Biochemist: How does the starting minibinder sit on its target, the histidine biosynthesis bifunctional protein HisIE?

The target sequence is: MSHSTDKEHLEEGSKLRLDYSKLKQVGTAQKNVLPVVVQDAVTREVLIMCYANRLALEKSIETRIATFWSTSRNELWVKGATSGDLLRVEEIRVNCEQNSVLYLVTPLGQGACHTKGSDHRSRKSCYYRRIDETGELGFLR

The starting design is: GVEKLKRIEKKLLEQGAKLHAKRLAKAAKLHKSGKLSDKEYKEEVAKILSNAANFFRTIRELYAELIAKARAAQ

The predicted pose of the binder on its target:
Amino acid sequence: MSHSTDKEHLEEGSKLRLDYSKLKQVGTAQKNVLPVVVQDAVTREVLIMCYANRLALEKSIETRIATFWSTSRNELWVKGATSGDLLRVEEIRVNCEQNSVLYLVTPLGQGACHTKGSDHRSRKSCYYRRIDETGELGFLR
Amino acid sequence: GVEKLKRIEKKLLEQGAKLHAKRLAKAAKLHKSGKLSDKEYKEEVAKILSNAANFFRTIRELYAELIAKARAAQ
């Protein structure tokens, strides 16, 4: 089953295509979510940023599996349920104003990103490209 | 406690079984309608089954550890 060329260019290309409308879309679709930063508990590498409502946070605590709220599908989302690339929750921290959280996790599968690196394994982090000095994208390793 | 962890694990495994069964059914529908070739269908099924196995193994391993820790804290 093939994905469109546009998705491949977005996720694997070098052209900068930031979606500045994302927070407006989130606010329109769901009013009661906060951002969740997900970080490797050992290496401290930032892996992905997601959103959670109260239910998703409670499920993360209860199950010890990183669980989020899908703002696009408006439903509970167990990260890795389809692929088996689950994230074990070691600790949840809050910021000073209690309007964002940090999940410290241990990846239980290949990685936190649905994209595959050159080794054909799930990338550990969704932050696998950097903005270079020309304003384009360079791949990290 | 231990009994609560067992109930949560059972629910996660049941939800995973439903999810992966739904994905197999979708692949079969796409194949029957001609949207997947025989080769594409075989590859998709193998992928789904492999991912399901990873999911079930991971849940069982995690909960075996959590249950063992809960028992040790008695």

Structural biologist: The structures and binding effects here, however plausible, are predicted rather than measured. The binder uses two helices. On the first, I8 and L12 rest against target T63, with I8 also reaching target E62. Binder L19, H20 and R23 cover target A81 and T82. On the second helix, N51 meets target S83, while F55, T58 and I59 gather around target L86. Binder L62 lies against target I65 and R88, binder Y63 hydrogen-bonds to the backbone of target T63, and binder E65 forms a salt bridge with target R88. Binder K11 and K69 sit near like charges, target K59 and R88 respectively.

Biochemist: What does L19V/L36M/E65V do?

Structural biologist: Predicted binding is weaker. Binder L19 packs against target A81, which the shorter valine only grazes, and E65V gives up the salt bridge to target R88. Either loss could matter. Binder position 36, in the loop, makes no lasting contact with either side chain.

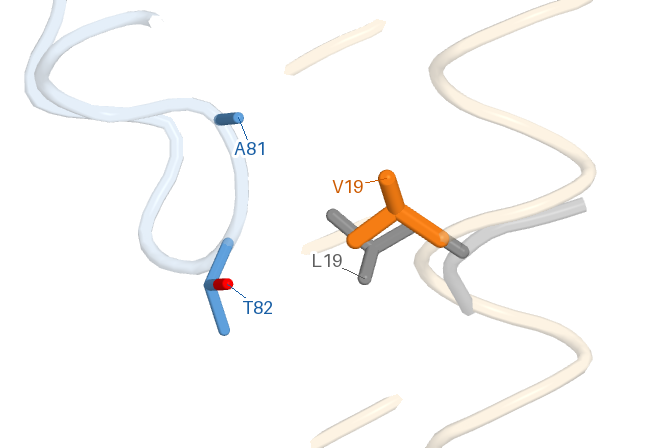
L19V beside target A81 and T82, with the old side chain gray, the new one orange and target residues blue. In every panel, a dashed line is a polar contact in that particular model; only those that persist from model to model count as bonds in the text.

Biochemist: And L19M/L36F/Y63H?

Structural biologist: It is predicted to weaken binding greatly. Histidine may be too short to keep binder Y63's hydrogen bond to target T63, and methionine may fit target A81 differently. The design has no reliable placement, though, so its new contacts are unknown.

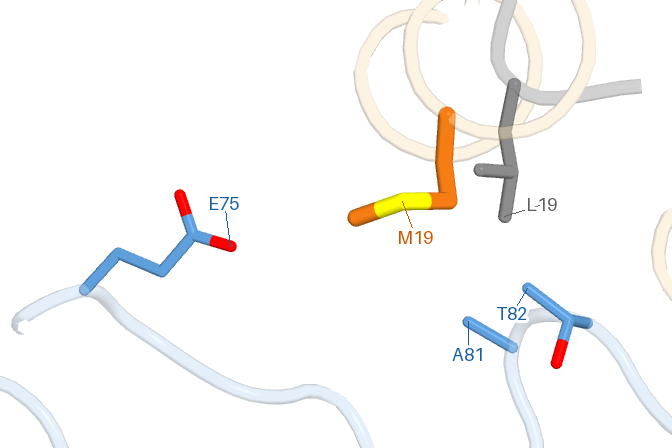
L19M with target E75, A81 and T82.

Biochemist: What about L19W/L36N/E65D?

Structural biologist: This design is predicted to destabilize the complex. Binder W19 reaches target V78 as well as A81, binder D65 keeps the salt bridge, and binder N51 gains a hydrogen bond to the backbone of target T82. The contacts don't explain the decline.

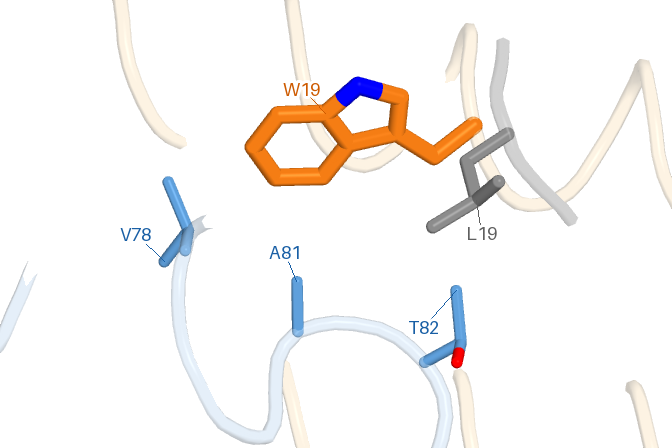
L19W with target V78, A81 and T82.

Biochemist: How does T58A fare?

Structural biologist: Predicted binding is stronger, making this the running best. The binder's threonine touches target L86 and L108, whereas alanine keeps only L108. Alanine favors a helix and removes a hydroxyl from a greasy patch. It may also let its neighbors settle, since binder I59 now reaches target I65 and binder L62 reaches target L108.

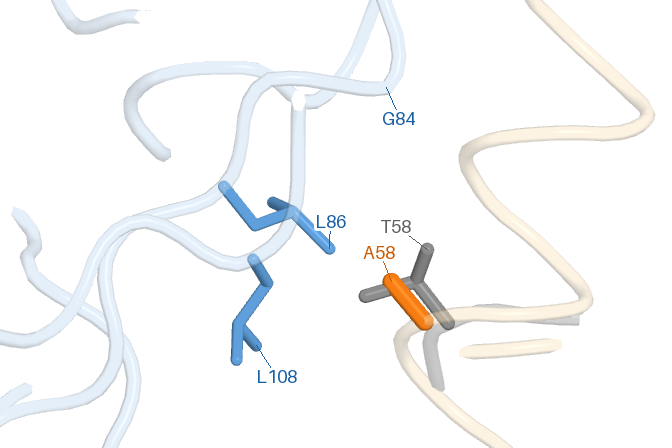
T58A with target G84, L86 and L108.

Biochemist: On that background, what does L19Y/L62F/Y63R do?

Structural biologist: Predicted binding is much weaker, and no dependable arrangement emerges. Binder L62 fits among target I65, R88 and L108, where a rigid ring may be awkward. Y63R also replaces a hydrogen-bonding tyrosine with a positive charge near target R64. Neither effect can be separated from that of L19Y.

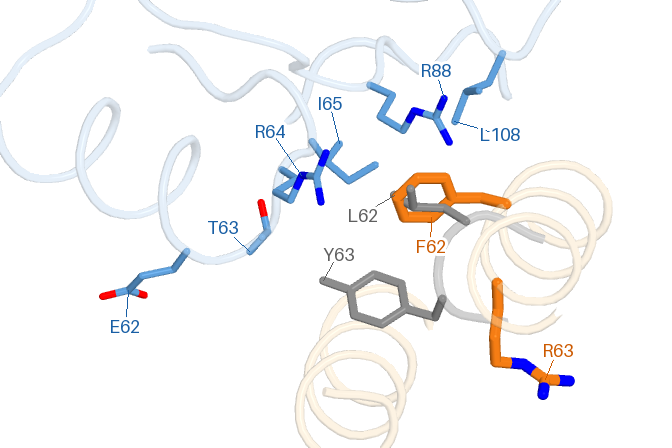
L62F/Y63R with target T63, R64, I65, R88 and L108.

Biochemist: And L12K/I59L/L62W?

Structural biologist: These are predicted to destabilize the complex severely, leaving the binder's position uncertain. Lysine puts a charge where binder L12 meets target T63, I59L changes the branching against target I65 and L86, and tryptophan may overfill binder L62's space.

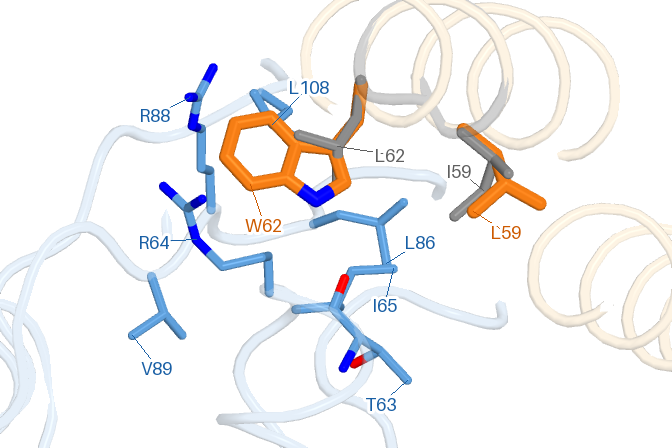
L62W/I59L, overlaid on the earlier design's pose, with target I65, L86, R88 and L108.

Biochemist: What happens with H20F/A58I/L62Y?

Structural biologist: Binding is predicted to be far weaker, with no trustworthy pose. Phenylalanine's side chain cannot reproduce binder H20's hydrogen bond to the backbone of target A81. The other two substitutions both add bulk beside target L108 and may crowd it.

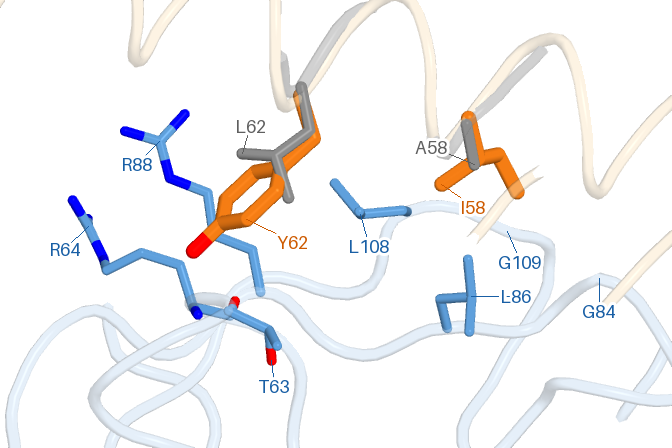
L62Y/A58I, overlaid on the earlier design's pose, with target L86, R88 and L108.

Biochemist: How about L62K/Y63R/E65I?

Structural biologist: That combination is predicted to weaken binding sharply. Its contacts are unresolved, but it removes the salt-bridge partner of target R88 and adds two positive charges near target R64 and R88. Repulsion is a reasonable inference.

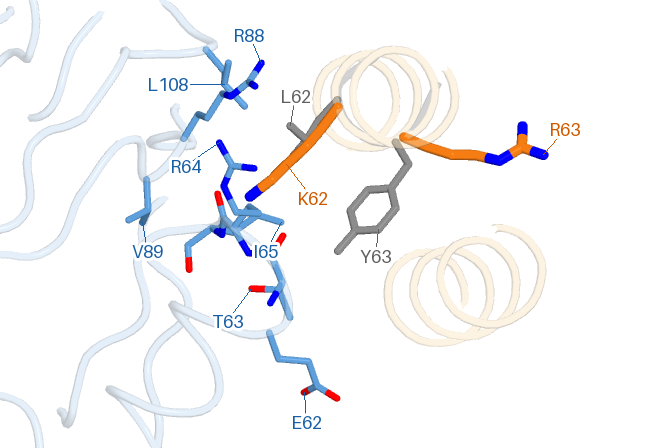
L62K/Y63R, overlaid on the earlier design's pose, with target T63, R64, I65 and R88.

Biochemist: And H20Q/N51K/F55W?

Structural biologist: Predicted binding is far weaker, and the binder cannot be placed with confidence. The three original residues cover target A81, T82, S83 and L86. Lysine and tryptophan may need more room than this stretch offers, and glutamine may not preserve histidine's hydrogen bond.

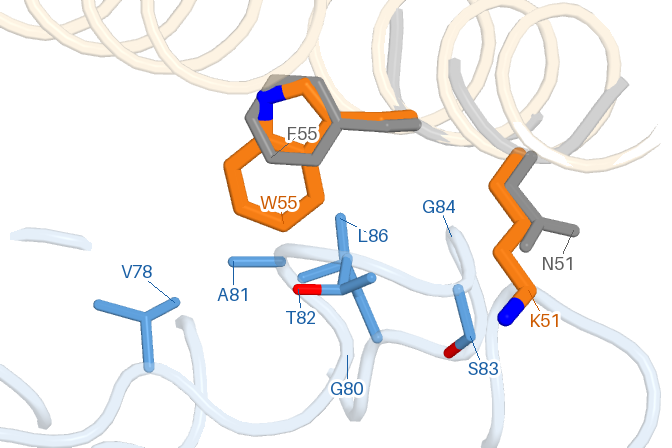
F55W/N51K, overlaid on the earlier design's pose, with target A81, T82, S83 and L86.

Biochemist: What does K4R do alone?

Structural biologist: Predicted binding is essentially unchanged. Binder K4 has no persistent contact, and arginine keeps the same charge while merely brushing target E62. The substitution is not carried forward.

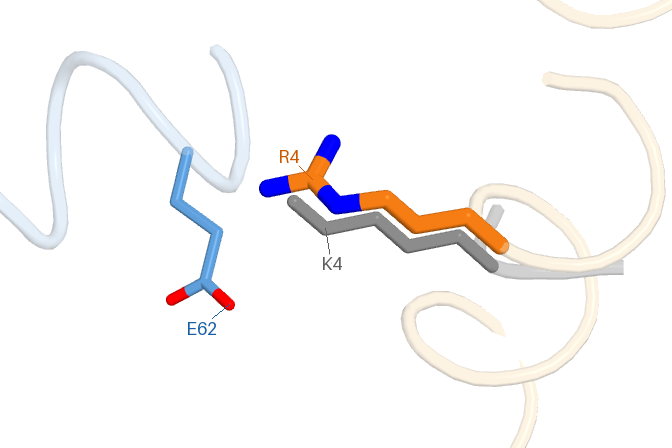
K4R with target E62.

Biochemist: What about I8M/A58M/E65F?

Structural biologist: It is predicted to destabilize the complex greatly, with no clear docking position. Phenylalanine cannot form a salt bridge with target R88, and binder M58 may crowd target L108. I8M also trades a branched side chain for a more flexible one against target E62 and T63.

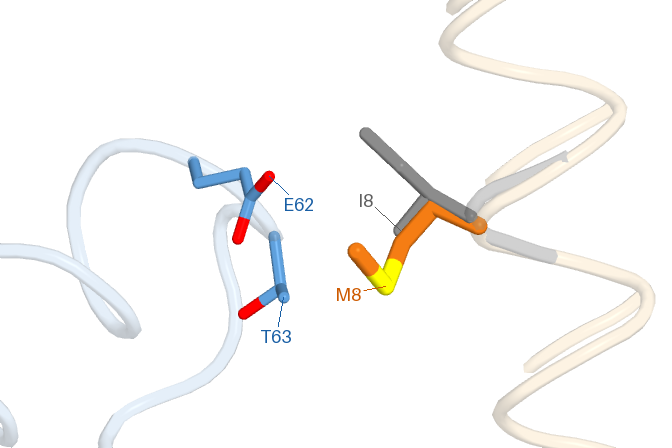
I8M, overlaid on the earlier design's pose, with target E62 and T63.

Biochemist: And F55Y/E65M/L66A?

Structural biologist: Much weaker binding is predicted, and the new contacts are uncertain. E65M removes the charge paired with target R88, L66A shortens the side chain lying against target R64, and F55Y adds a hydroxyl near target A81 and L86. This design alone cannot tell us which matters.

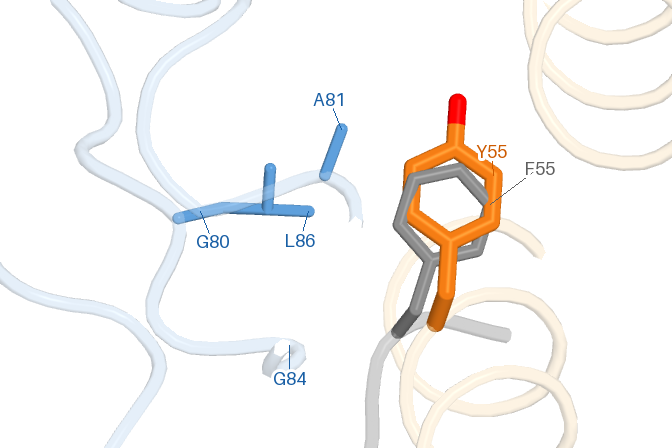
F55Y with target G80, A81, G84 and L86.

Biochemist: How does L12E/E65R/K69Q fare?

Structural biologist: It is predicted to weaken binding drastically, without a settled pose. K69Q removes one positive charge near target R88, but E65R turns that arginine's partner into a likely source of repulsion. L12E also makes a nonpolar contact residue charged beside target T63.

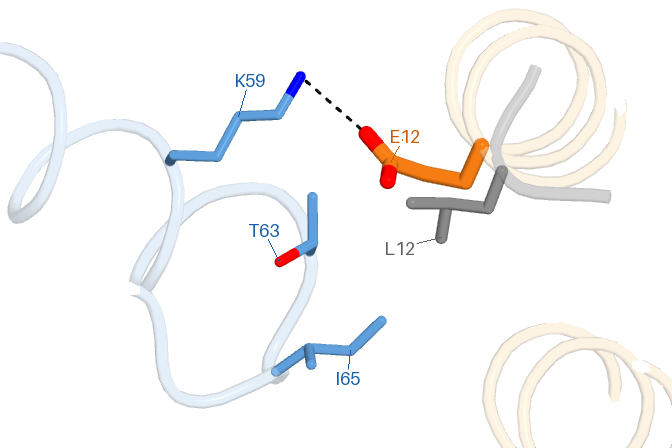
L12E with target K59, T63 and I65.

Biochemist: What happens with L30Q/N51G/F55Y?

Structural biologist: Together they are predicted to stabilize the complex, and all three join T58A in the running best. Binder N51 leans on target S83, whereas glycine only skims target T82, S83 and G84. Binder R23 gains a hydrogen bond to the backbone of target T82, and binder N54 now meets target G84, suggesting that glycine allows a closer approach. Binder Y55 keeps the ring's contacts with target A81 and L86, while binder position 30 stays out of the interface. No single substitution can take the credit, but tyrosine's acceptance here points toward E65M or L66A in the earlier F55Y design.

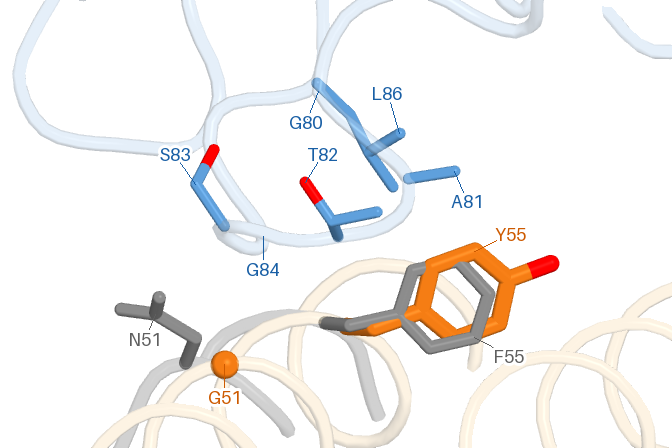
F55Y/N51G with target A81, T82, S83, G84 and L86.

Biochemist: And R23S/G51D/Y55K?

Structural biologist: Predicted binding becomes far weaker, and the binder's placement is unreliable. Serine is probably too short for binder R23's hydrogen bond to target T82. Aspartate adds bulk and charge near target S83, and lysine removes the ring covering target A81 and L86.

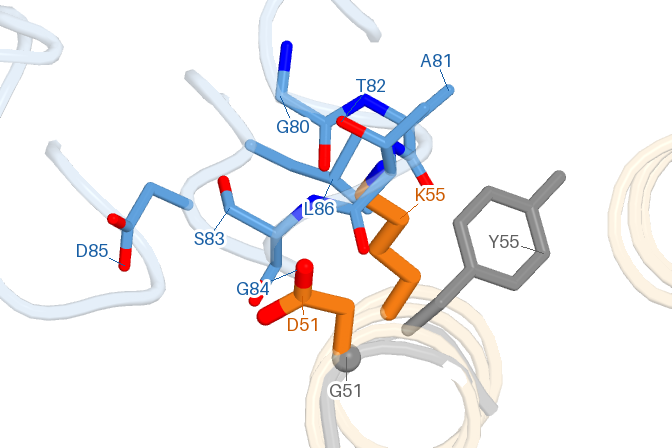
Y55K/G51D, overlaid on the earlier design's pose, with target A81, T82, S83, D85 and L86.

Biochemist: What does K4R do on this running best?

Structural biologist: Again, predicted binding stays about the same. The arginine makes only glancing contact with target E62, where lysine makes no steady one, so binder K4 remains.

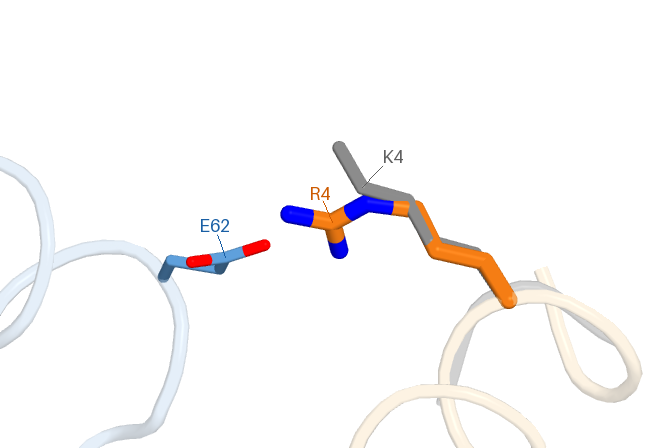
K4R beside target E62.

Biochemist: How about I59R?

Structural biologist: That one substitution is predicted to destabilize the complex severely. Binder I59 nestles against target I65 and L86, and with arginine there is no convincing pose. The likely reason is that a long, charged side chain suits this hydrophobic patch poorly, since burying a charge strips away its water.

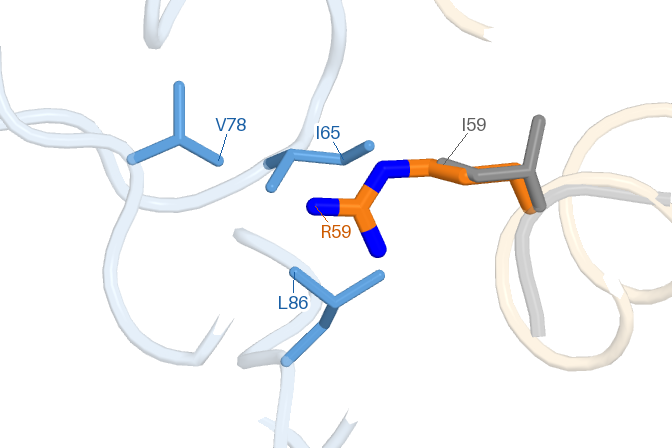
I59R, overlaid on the earlier design's pose, with target I65, V78 and L86.

Biochemist: And A17V/E61K/K69E?

Structural biologist: This design is predicted to strengthen binding and becomes the running best. K69E replaces a like charge near target R88 with a salt bridge, alongside the one from binder E65. Binder L12 also gains contact with target I65. Binder positions 17 and 61 have no regular target contact before or after, so the charge reversal at 69 is the likeliest contributor, though it is not isolated.

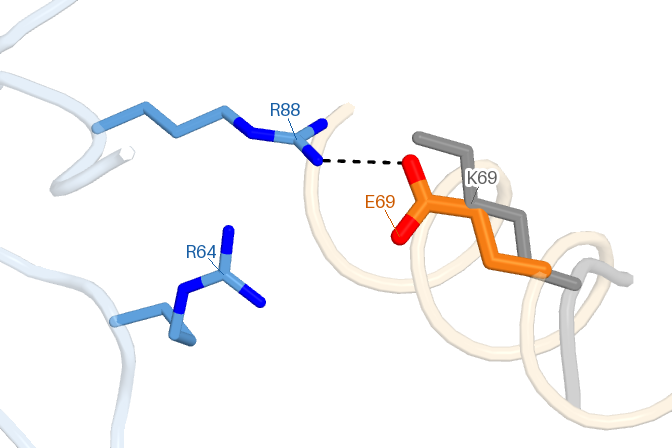
K69E with target R64 and R88.

Biochemist: What does G51Y do?

Structural biologist: Predicted binding is weaker, so glycine stays. Tyrosine packs against target T82 and S83, which glycine hardly reaches, but its neighbors pay for it. Binder R23 loses its hydrogen bond to target T82. Binder H20 shifts its hydrogen bond from the backbone of target A81 to that of T82 and loses its packing there. The ring seems to disturb the first helix's fit.

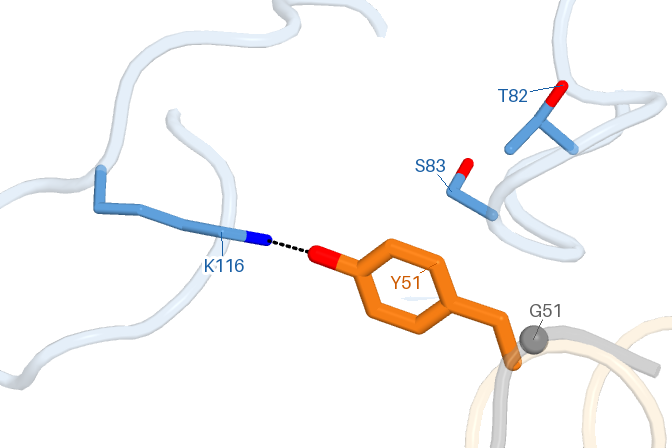
G51Y with target T82, S83 and K116.

Biochemist: Which design is best overall?

Structural biologist: The one carrying A17V/L30Q/N51G/F55Y/T58A/E61K/K69E. Its predicted binding is far stronger than the starting design's, and its interface is modelled with confidence.

Its sequence is: GVEKLKRIEKKLLEQGVKLHAKRLAKAAKQHKSGKLSDKEYKEEVAKILSGAANYFRAIRKLYAELIAEARAAQ

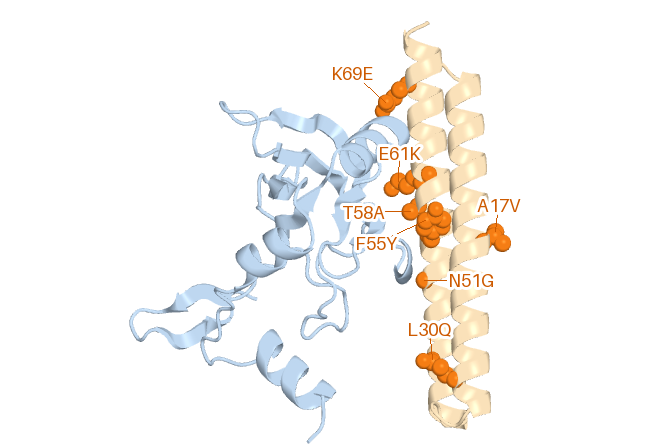
The whole final complex, with the target pale blue, the binder pale orange and side chains that differ from the start as orange spheres.

Biochemist: So what does this target want from a binder?

Structural biologist: The predictions favor a nonpolar center with polar contacts on either side. Target I65, L86 and L108 are covered by binder Y55, A58, I59 and L62: an aromatic ring, a small side chain and two medium aliphatic ones. Binder I8, L12 and L66 extend the packing along target E62 to I65, where binder Y63 supplies a hydrogen bond to the backbone.

Along target A81 to G84, the favored arrangement has leucine at binder position 19 and glycine at 51, with binder H20 and R23 hydrogen-bonding to the target backbone. Near target R88, it has glutamates at binder positions 65 and 69.

The clearest things to avoid are arginine at binder position 59 and a bulky ring at 51, each predicted to weaken binding by itself. The predictions also disfavor large side chains at binder positions 58 and 62, charge at 12, replacing Y63 or E65, and added positive charge near target R64 and R88, though those lessons rest on combined substitutions.